A tyrosine projected from a helical face of the target, an Enterobacteriaceae homolog of E. coli HemY protein, with acidic and nonpolar side chains on either side. A nanobody modelled against this face was mutated in successive rounds, each applied to the best design so far, here called the template. All structures were computed, and each verdict rested on a prediction of the interface rather than on a measured affinity.

Target sequence: MGDRPLLWSTLGQSLMKHGEWQEATLAFRAALKQRPDAYDYAWLADALDRLHQPEEAATMRRDGLMLTLQNNNPPQ

Starting nanobody sequence: QVQLQESGGGLVQAGGSLRLSCVASGRIGNLPFAVWFRQAPGKERKFVAAILFRYEFYAESVKGRFTISRDNAKNTVHLQMNSLKPEDTAVYYCHSKGGPTRINYWGKGTQVTVSS

Here is the predicted structure of the unmutated complex.
């Protein structure tokens, strides 16, 4: 239970709510290491923007987009 | 039951405009991620435009002509399609990911037909 990527993502979102941008990036990276997910890429990018790292933020957003495009198999 | 429903498709002459909408039915919350795909008959489904949080992305073939936007108050995503061309003819599908477990949702598609 403690190593589920959603737990890391939830921690990161709480850290974002409290303005702890650097710590939020650590939590979102931990989530992404366990399971790549477009939500966590987008959250990480927002945290990186708050840390004034716009080039890395843009890279993370593109990674999230690419992941979304790879998962484009709708139910038939 | 949660579903995505596209609307706004139809028949339009080349050079015309259409505005597609993708509305979440049920209680899936906001649509922070939304992607429009399109599929012409006999072809693979292709990316058109995406909005991830507030950032917009476009396929090269539609840049400058199409605009994606989101209205969080209405759980709706729009695709404004201007300067339409016959090659834009396709079924347009909305895709999103939502809820606490981040479930993928797809609409059933809306037909866009652009006549020359």
């Amino acid at each position: 239970m403690g190593d589920r990527p959603l737990l890391w993502s939830t921690l990161g979102q709480s850290l974002m709510k409290h303005g702890e941008w650097q710590e939020a990036t650590l939590a979102f990276r931990a989530a992404l290491k366990q399971r790549p997910d477009a939500y966590d890429y987008a959250w990480l990018a927002d945290a990186l923007d708050r840390l004034h790292q716009p080039e890395e933020a843009a890279t993370m957003r593109r990674d999230g987009l690419m992941l979304t495009l790879q998962n484009n198999n709708p139910p038939q | 039951q949660v579903q995505l429903q596209e609307s706004g498709g139809g028949l339009v002459q080349a050079g015309g405009s259409l505005r597609l909408s993708c509305v979440a039915s049920g209680r899936i919350g906001n649509l922070p991620f939304a992607v429009w795909f399109r599929q012409a008959p006999g072809k693979e489904r292709k990316f058109v435009a995406a909005i991830l949080f507030r950032y917009e992305f476009y396929a090269e073939s539609v840049k400058g002509r199409f605009t994606i936007s989101r209205d969080n108050a209405k759980n709706t995503v729009h695709l404004q399609m201007n300067s339409l061309k016959p090659e834009d003819t396709a079924v347009y599908y909305c895709h999103s990911k939502g809820g606490p477990t981040r479930i993928n949702y797809w609409g059933k598609g809306t037909q866009v037909t652009v006549s020359s």

Numbering ran sequentially along each chain, without an antibody scheme, which made the tyrosine Y39. The starting nanobody served as the first template.

Round 1 combined F33→V in CDR1 with F53→L in CDR2. Binder F33 had rested on target A38, Y39 and A42, and F53 on target A42, W43 and D46. The resulting binder was predicted to grip about as firmly as the template, which was retained. V33 lost target A42 and L53 lost target D46, but binder L52 reached target G64. Binder R54 formed a salt bridge with target D46 while approaching the like-charged target R61. These gains may have offset the reduced packing.

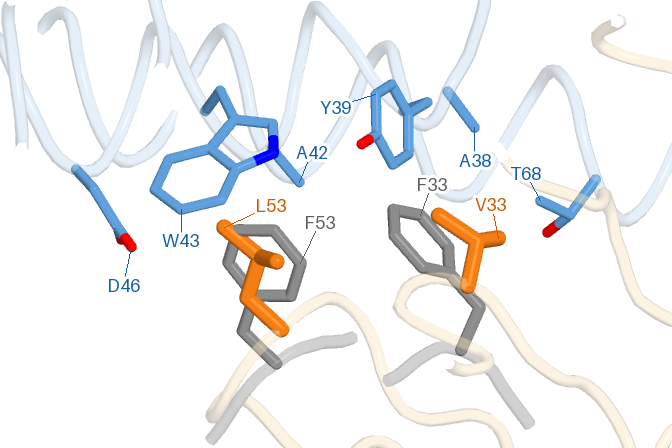
F33→V and F53→L near target A38, Y39, A42, W43 and D46, with old side chains gray, new ones orange and target residues blue. Dashes in these pictures mark polar contacts in a single prediction; the text goes by what most predictions agree on, which may be fewer bonds.

Round 2 introduced F57→Y and R102→G. Binder F57 had lain against target L65. R102, in CDR3, had packed against target L6 and Y39, hydrogen-bonded to S9 and formed salt bridges with D37 and D40. Following these mutations, the complex showed severely impaired predicted binding. No reliable binding geometry emerged, and removal of the arginine's charge pairing was a plausible cause.

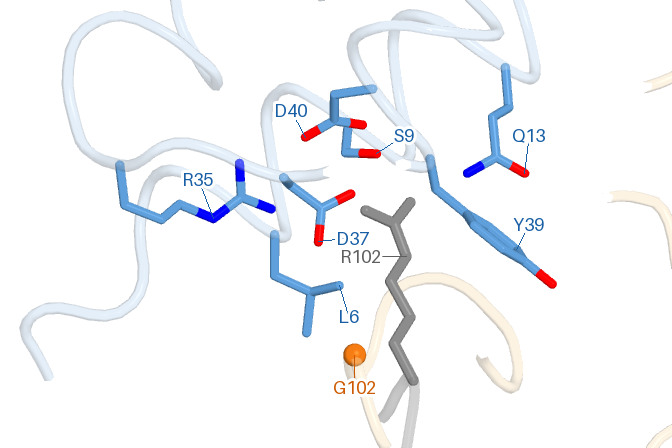
R102→G near target L6, S9, D37, Y39 and D40.

Round 3 paired F53→R, at the ring covering target A42, W43 and D46, with P100→S, at a proline that had grazed target L6. The modelled complex was far less stable, and the binder could not be placed with confidence. A charge may have suited the nonpolar A42 and W43 surface poorly, although losing proline could also have loosened CDR3.

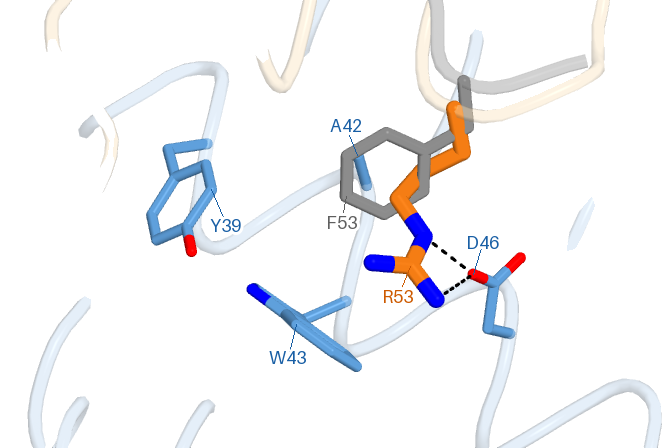
F53→R near target Y39, A42, W43 and D46.

In round 4, F33→V shortened the side chain beside target Y39, and R102→G removed the one paired with target D37 and D40. The resulting binder was expected to grip less firmly than the template. Its contacts were uncertain, but because valine had been tolerated in round 1, the missing arginine was the likelier cause.

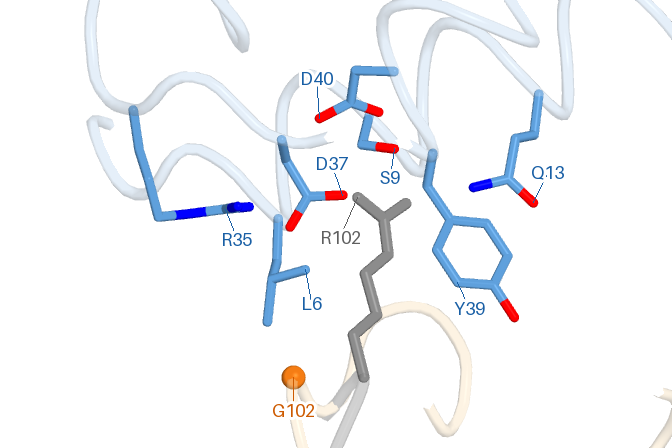
R102→G near target D37, Y39 and D40, with the variant laid onto the template's pose.

Round 5 tested F33→S, at the contact with target A38, Y39 and A42, alongside L52→F, at a contact with target L65. Predicted binding was greatly impaired, with no dependable arrangement of the chains. Serine may have offered too little nonpolar surface, or the rigid ring at position 52 may have crowded the target helix.

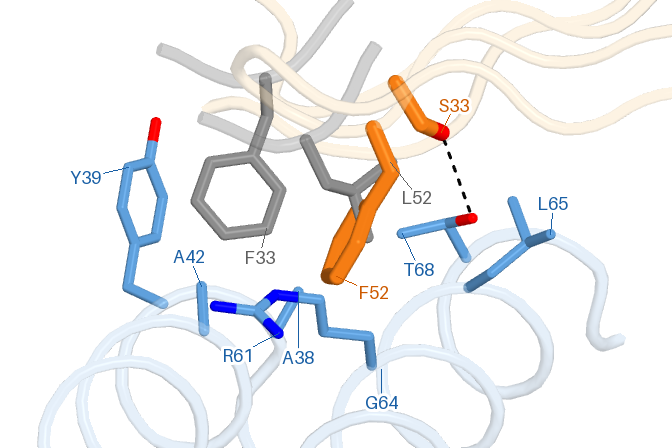
F33→S and L52→F near target Y39, A42, G64 and L65.

Round 6 made F53→Y and F57→D, altering CDR2 rings that had touched target A42, W43 and D46, and target L65, respectively. The computed complex was much less stable and had no trustworthy geometry. Aspartate against a leucine was probably costly, though the added hydroxyl at position 53 could have contributed.

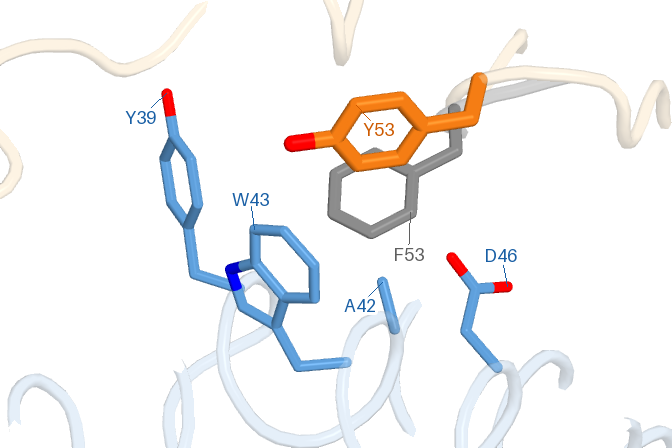
F53→Y near target A42, W43 and D46, with the variant superimposed on the template's pose.

Round 7 combined P32→G and F57→Y, where the binder had contacted target Y39 and L65, respectively. This yielded a binder predicted to grip about as firmly, so the template stayed. Y57 kept target L65, while G32 only brushed Y39. Binder F33 traded target A42 for T68, binder F53 traded target D46 for Y39, and binder R54 paired with D46. Keeping a ring at position 57 apparently sufficed, which further implicated R102→G in round 2.

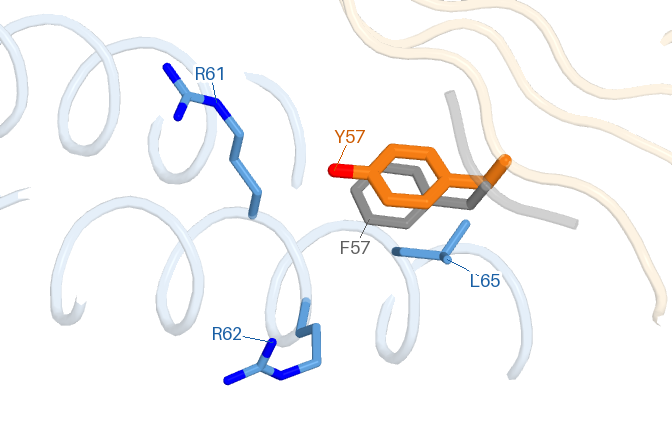
F57→Y near target R61, R62 and L65.

Round 8 applied A50→G and G98→L to binder residues in only marginal contact with target L65 and Y39, respectively. The complex showed sharply impaired binding in the prediction, and its geometry was unresolved. Such slight original contacts did not explain the loss, which may have reflected altered loop conformations.

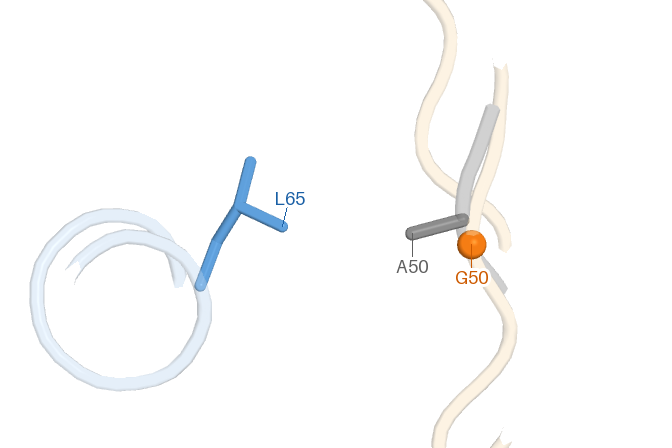
A50→G near target L65.

Round 9 joined F33→M, beside target A38, Y39 and A42, with Y55→E. Binder Y55 had hydrogen-bonded to target D49 and leaned on target R61. Following these mutations, the modelled complex was less stable, with no clear placement. Glutamate may have been repelled by D49, but its effect was not separated from that of methionine.

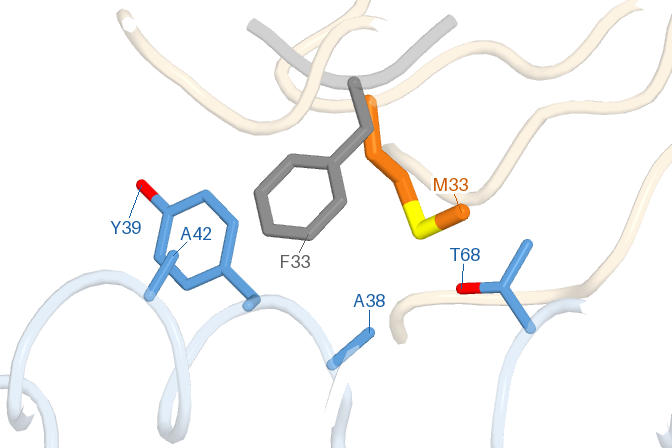
F33→M near target A38, Y39, A42 and T68.

In round 10, P32→L changed a contact with target Y39, and Y55→P changed the contact with target D49 and R61. The binder was predicted to grip far less firmly, and no contacts could be assigned. Proline could not supply the tyrosine's hydrogen bond and may have distorted CDR2, while the leucine's share remained unknown.

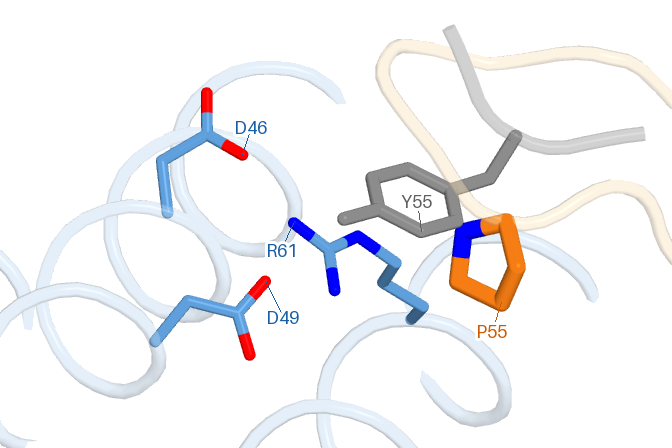
Y55→P near target D46, D49 and R61.

Round 11 introduced F33→W, against target A38, Y39 and A42, and F57→L, against target L65. Computed binding was heavily impaired, leaving the binder's position in doubt. Tryptophan may have been too bulky for its site, and leucine may have covered L65 less well than a ring.

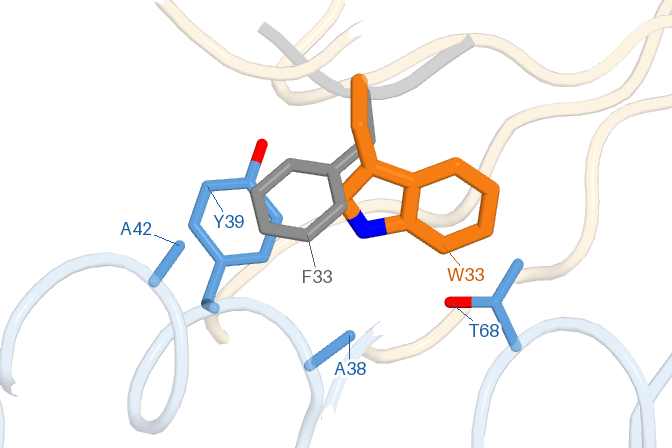
F33→W near target A38, Y39, A42 and T68, with the variant laid onto the template's pose.

Round 12 coupled F33→V, next to target Y39, with L52→R, at the leucine touching target L65. The predicted complex was far less stable and lacked a reliable structure. Since valine had been accommodated in round 1, burial of the arginine's charge against a nonpolar patch seemed the more probable explanation.

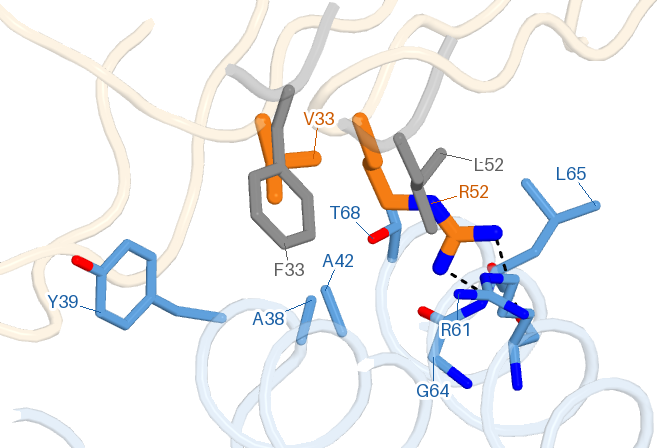
F33→V and L52→R near target Y39, A42, R61 and L65.

Round 13 made F53→M, over target A42, W43 and D46, and R102→Y, at the salt bridges to target D37 and D40. The resulting binder was expected to hold the target much less firmly, and its orientation was uncertain. Tyrosine's bulk probably could not replace a positive charge, although methionine may have added to the loss.

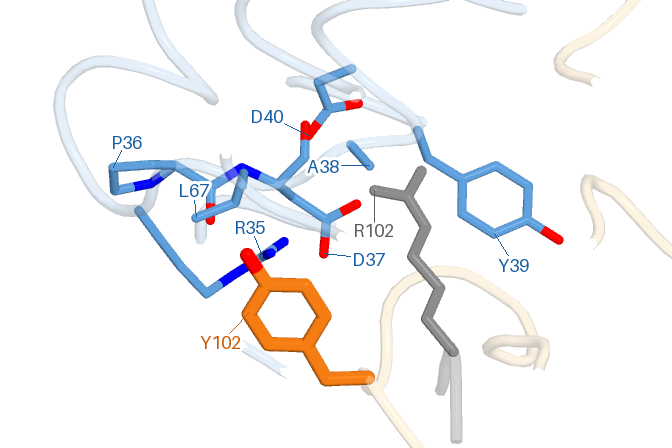
R102→Y near target R35, D37, Y39 and D40, with the variant overlaid on the template's pose.

Round 14 tested A50→I, at the edge of target L65, with R102→V, again opposite target D37 and D40. The complex showed greatly weakened predicted binding and no well-defined interface. Valine could form no salt bridge, and isoleucine may have overfilled the space left by alanine.

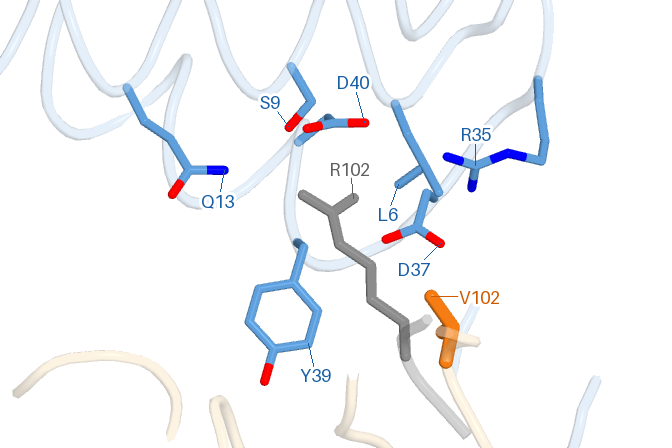
R102→V near target S9, D37, Y39 and D40, with the variant placed in the template's pose.

In round 15, Y55→R replaced the ring touching target D49 and R61, and R102→D reversed the charge facing target D37 and D40. The modelled complex was much less stable, with no credible docking arrangement. Repulsion was plausible at both sites, between binder R55 and target R61 and between binder D102 and the target's aspartates.

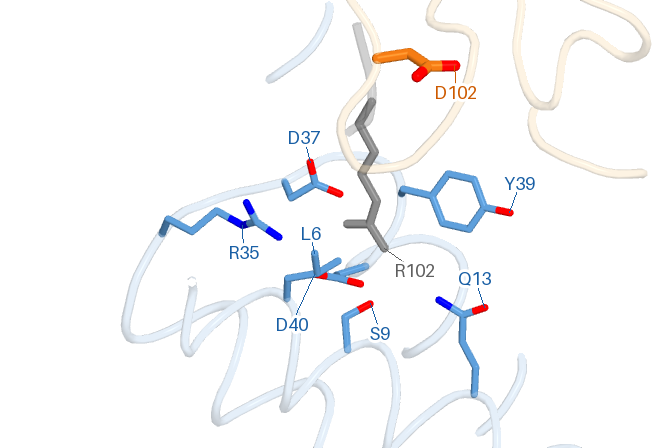
R102→D near target R35, D37, Y39 and D40.

Round 16 combined F53→V, over target A42, W43 and D46, with G99→W, at a CDR3 glycine that had made no steady target contact. This yielded a binder predicted to grip far more firmly, and it became the template. V53 touched target Y39, A42 and W43, while W99 lay against target L6, S9 and Y39. Binder F33 exchanged target Y39 and A42 for T68, and binder L52 moved from target L65 to A42 and G64. The indole probably added buried surface while the smaller valine let CDR2 resettle, but neither mutation was tested alone.

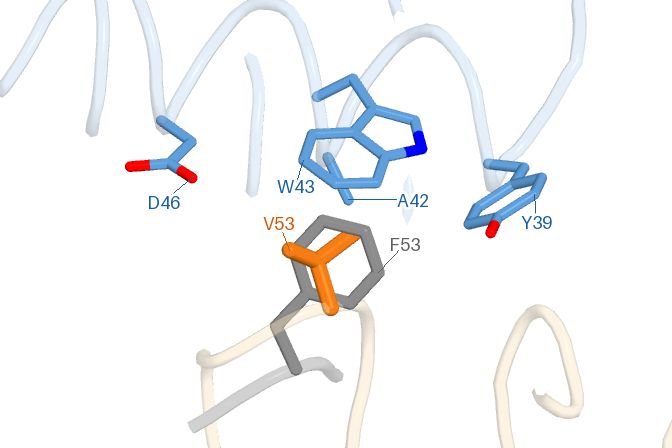
F53→V near target Y39, A42, W43 and D46.

Round 17 added P32→F and F33→M to this template, in which P32 had contacted target Y39, and F33 target A38 and T68. The complex showed improved predicted binding, and both mutations were carried forward. F32 packed against target Y39, and M33 spanned Y39 and T68. Binder K97 regained a backbone hydrogen bond to Y39 seen in the starting design, whereas binder V53 left Y39 and binder W106 left target P75. A ring beside a flexible methionine may have fitted around the tyrosine more closely.

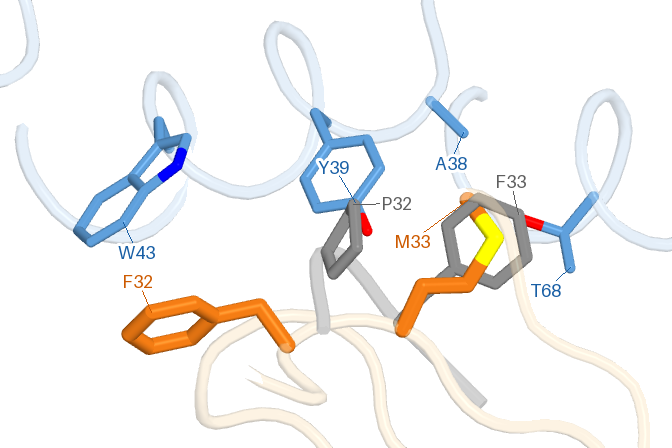
P32→F and F33→M near target A38, Y39, W43 and T68.

Round 18 made H95→Q and G98→D at CDR3 residues that had only skimmed target N71 and Y39, respectively. The computed complex was about equally stable, and the template was kept. Q95 rested on target N72, and D98 remained at the fringe of Y39. Both side chains seemed too peripheral to add much.

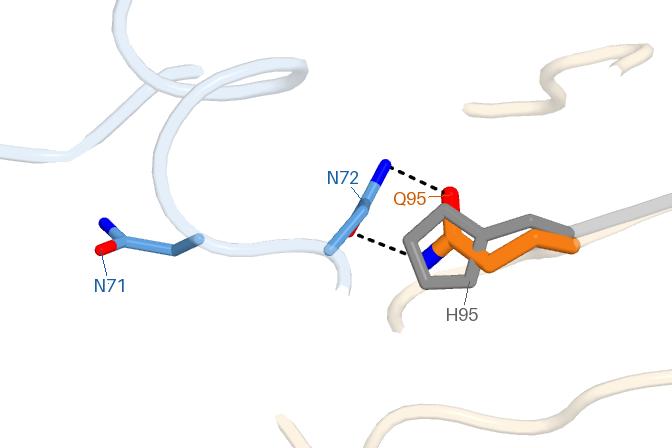
H95→Q near target N71 and N72.

Round 19 introduced F32→R and Y55→N. Binder F32 had covered target Y39. Y55 had packed against target A45, D46 and R61, with hydrogen bonds to D49 and the backbone of A45 and D46. The resulting binder was predicted to grip less firmly than the template. R32 only grazed target Y39 and W43, and N55 retained just R61, to which it hydrogen-bonded. Binder R54 lost its packing and salt bridge with target D46. The loss of either ring could have accounted for the decline.

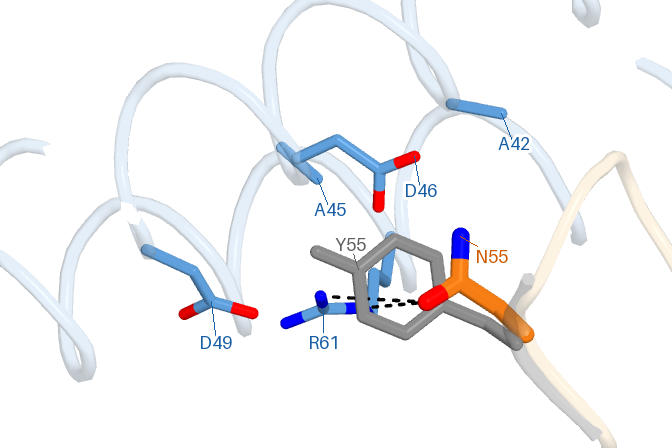
Y55→N near target A45, D46, D49 and R61.

The best design overall came from round 17 and carried P32→F, F33→M, F53→V and G99→W. Its interface was modelled with confidence, and its predicted binding was far better than that of the starting nanobody.

Final sequence: QVQLQESGGGLVQAGGSLRLSCVASGRIGNLFMAVWFRQAPGKERKFVAAILVRYEFYAESVKGRFTISRDNAKNTVHLQMNSLKPEDTAVYYCHSKGWPTRINYWGKGTQVTVSS

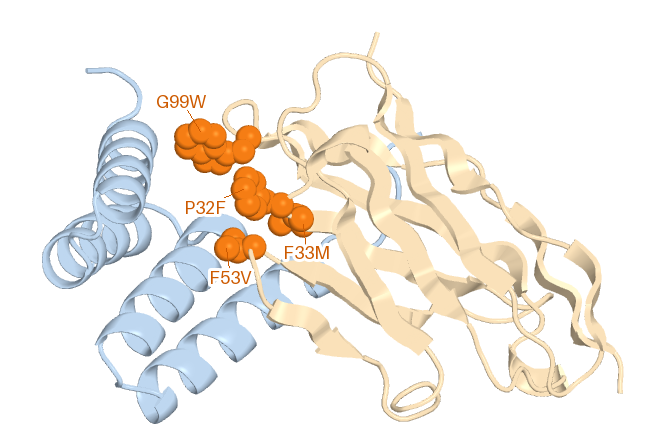
The whole final complex, with the target pale blue, the binder pale orange and side chains that differ from the start as orange spheres.

Taken together, the predictions favored a binder that enclosed target Y39 with large nonpolar side chains. Binder F32, M33 and W99 filled this role, supported by a backbone hydrogen bond from K97, and W99 also reached target L6, T10 and Q13. In CDR2, the favored pattern was leucine at 52 and a compact aliphatic residue at 53 around target A42, with an aromatic ring at 57 against target L65. Framework F37, R45, F47 and W106 contacted the target between L65 and P74 but were never varied.

Opposite the target's acidic residues, the predictions favored arginine at binder position 102, paired with target D37, and tyrosine at 55, hydrogen-bonded to target D49. The unmutated binder R54 added salt bridges to target D46 and D49. Every variant that replaced R102 or Y55 fared worse. Also disfavored were variants with a charge at 52, 53 or 57, phenylalanine at 52, serine or tryptophan at 33, or a replacement for binder A50. Because mutations always came in pairs, these assignments remained inferences, but the computed preference was for more nonpolar packing around target Y39 with the polar partners of the target's aspartates left in place.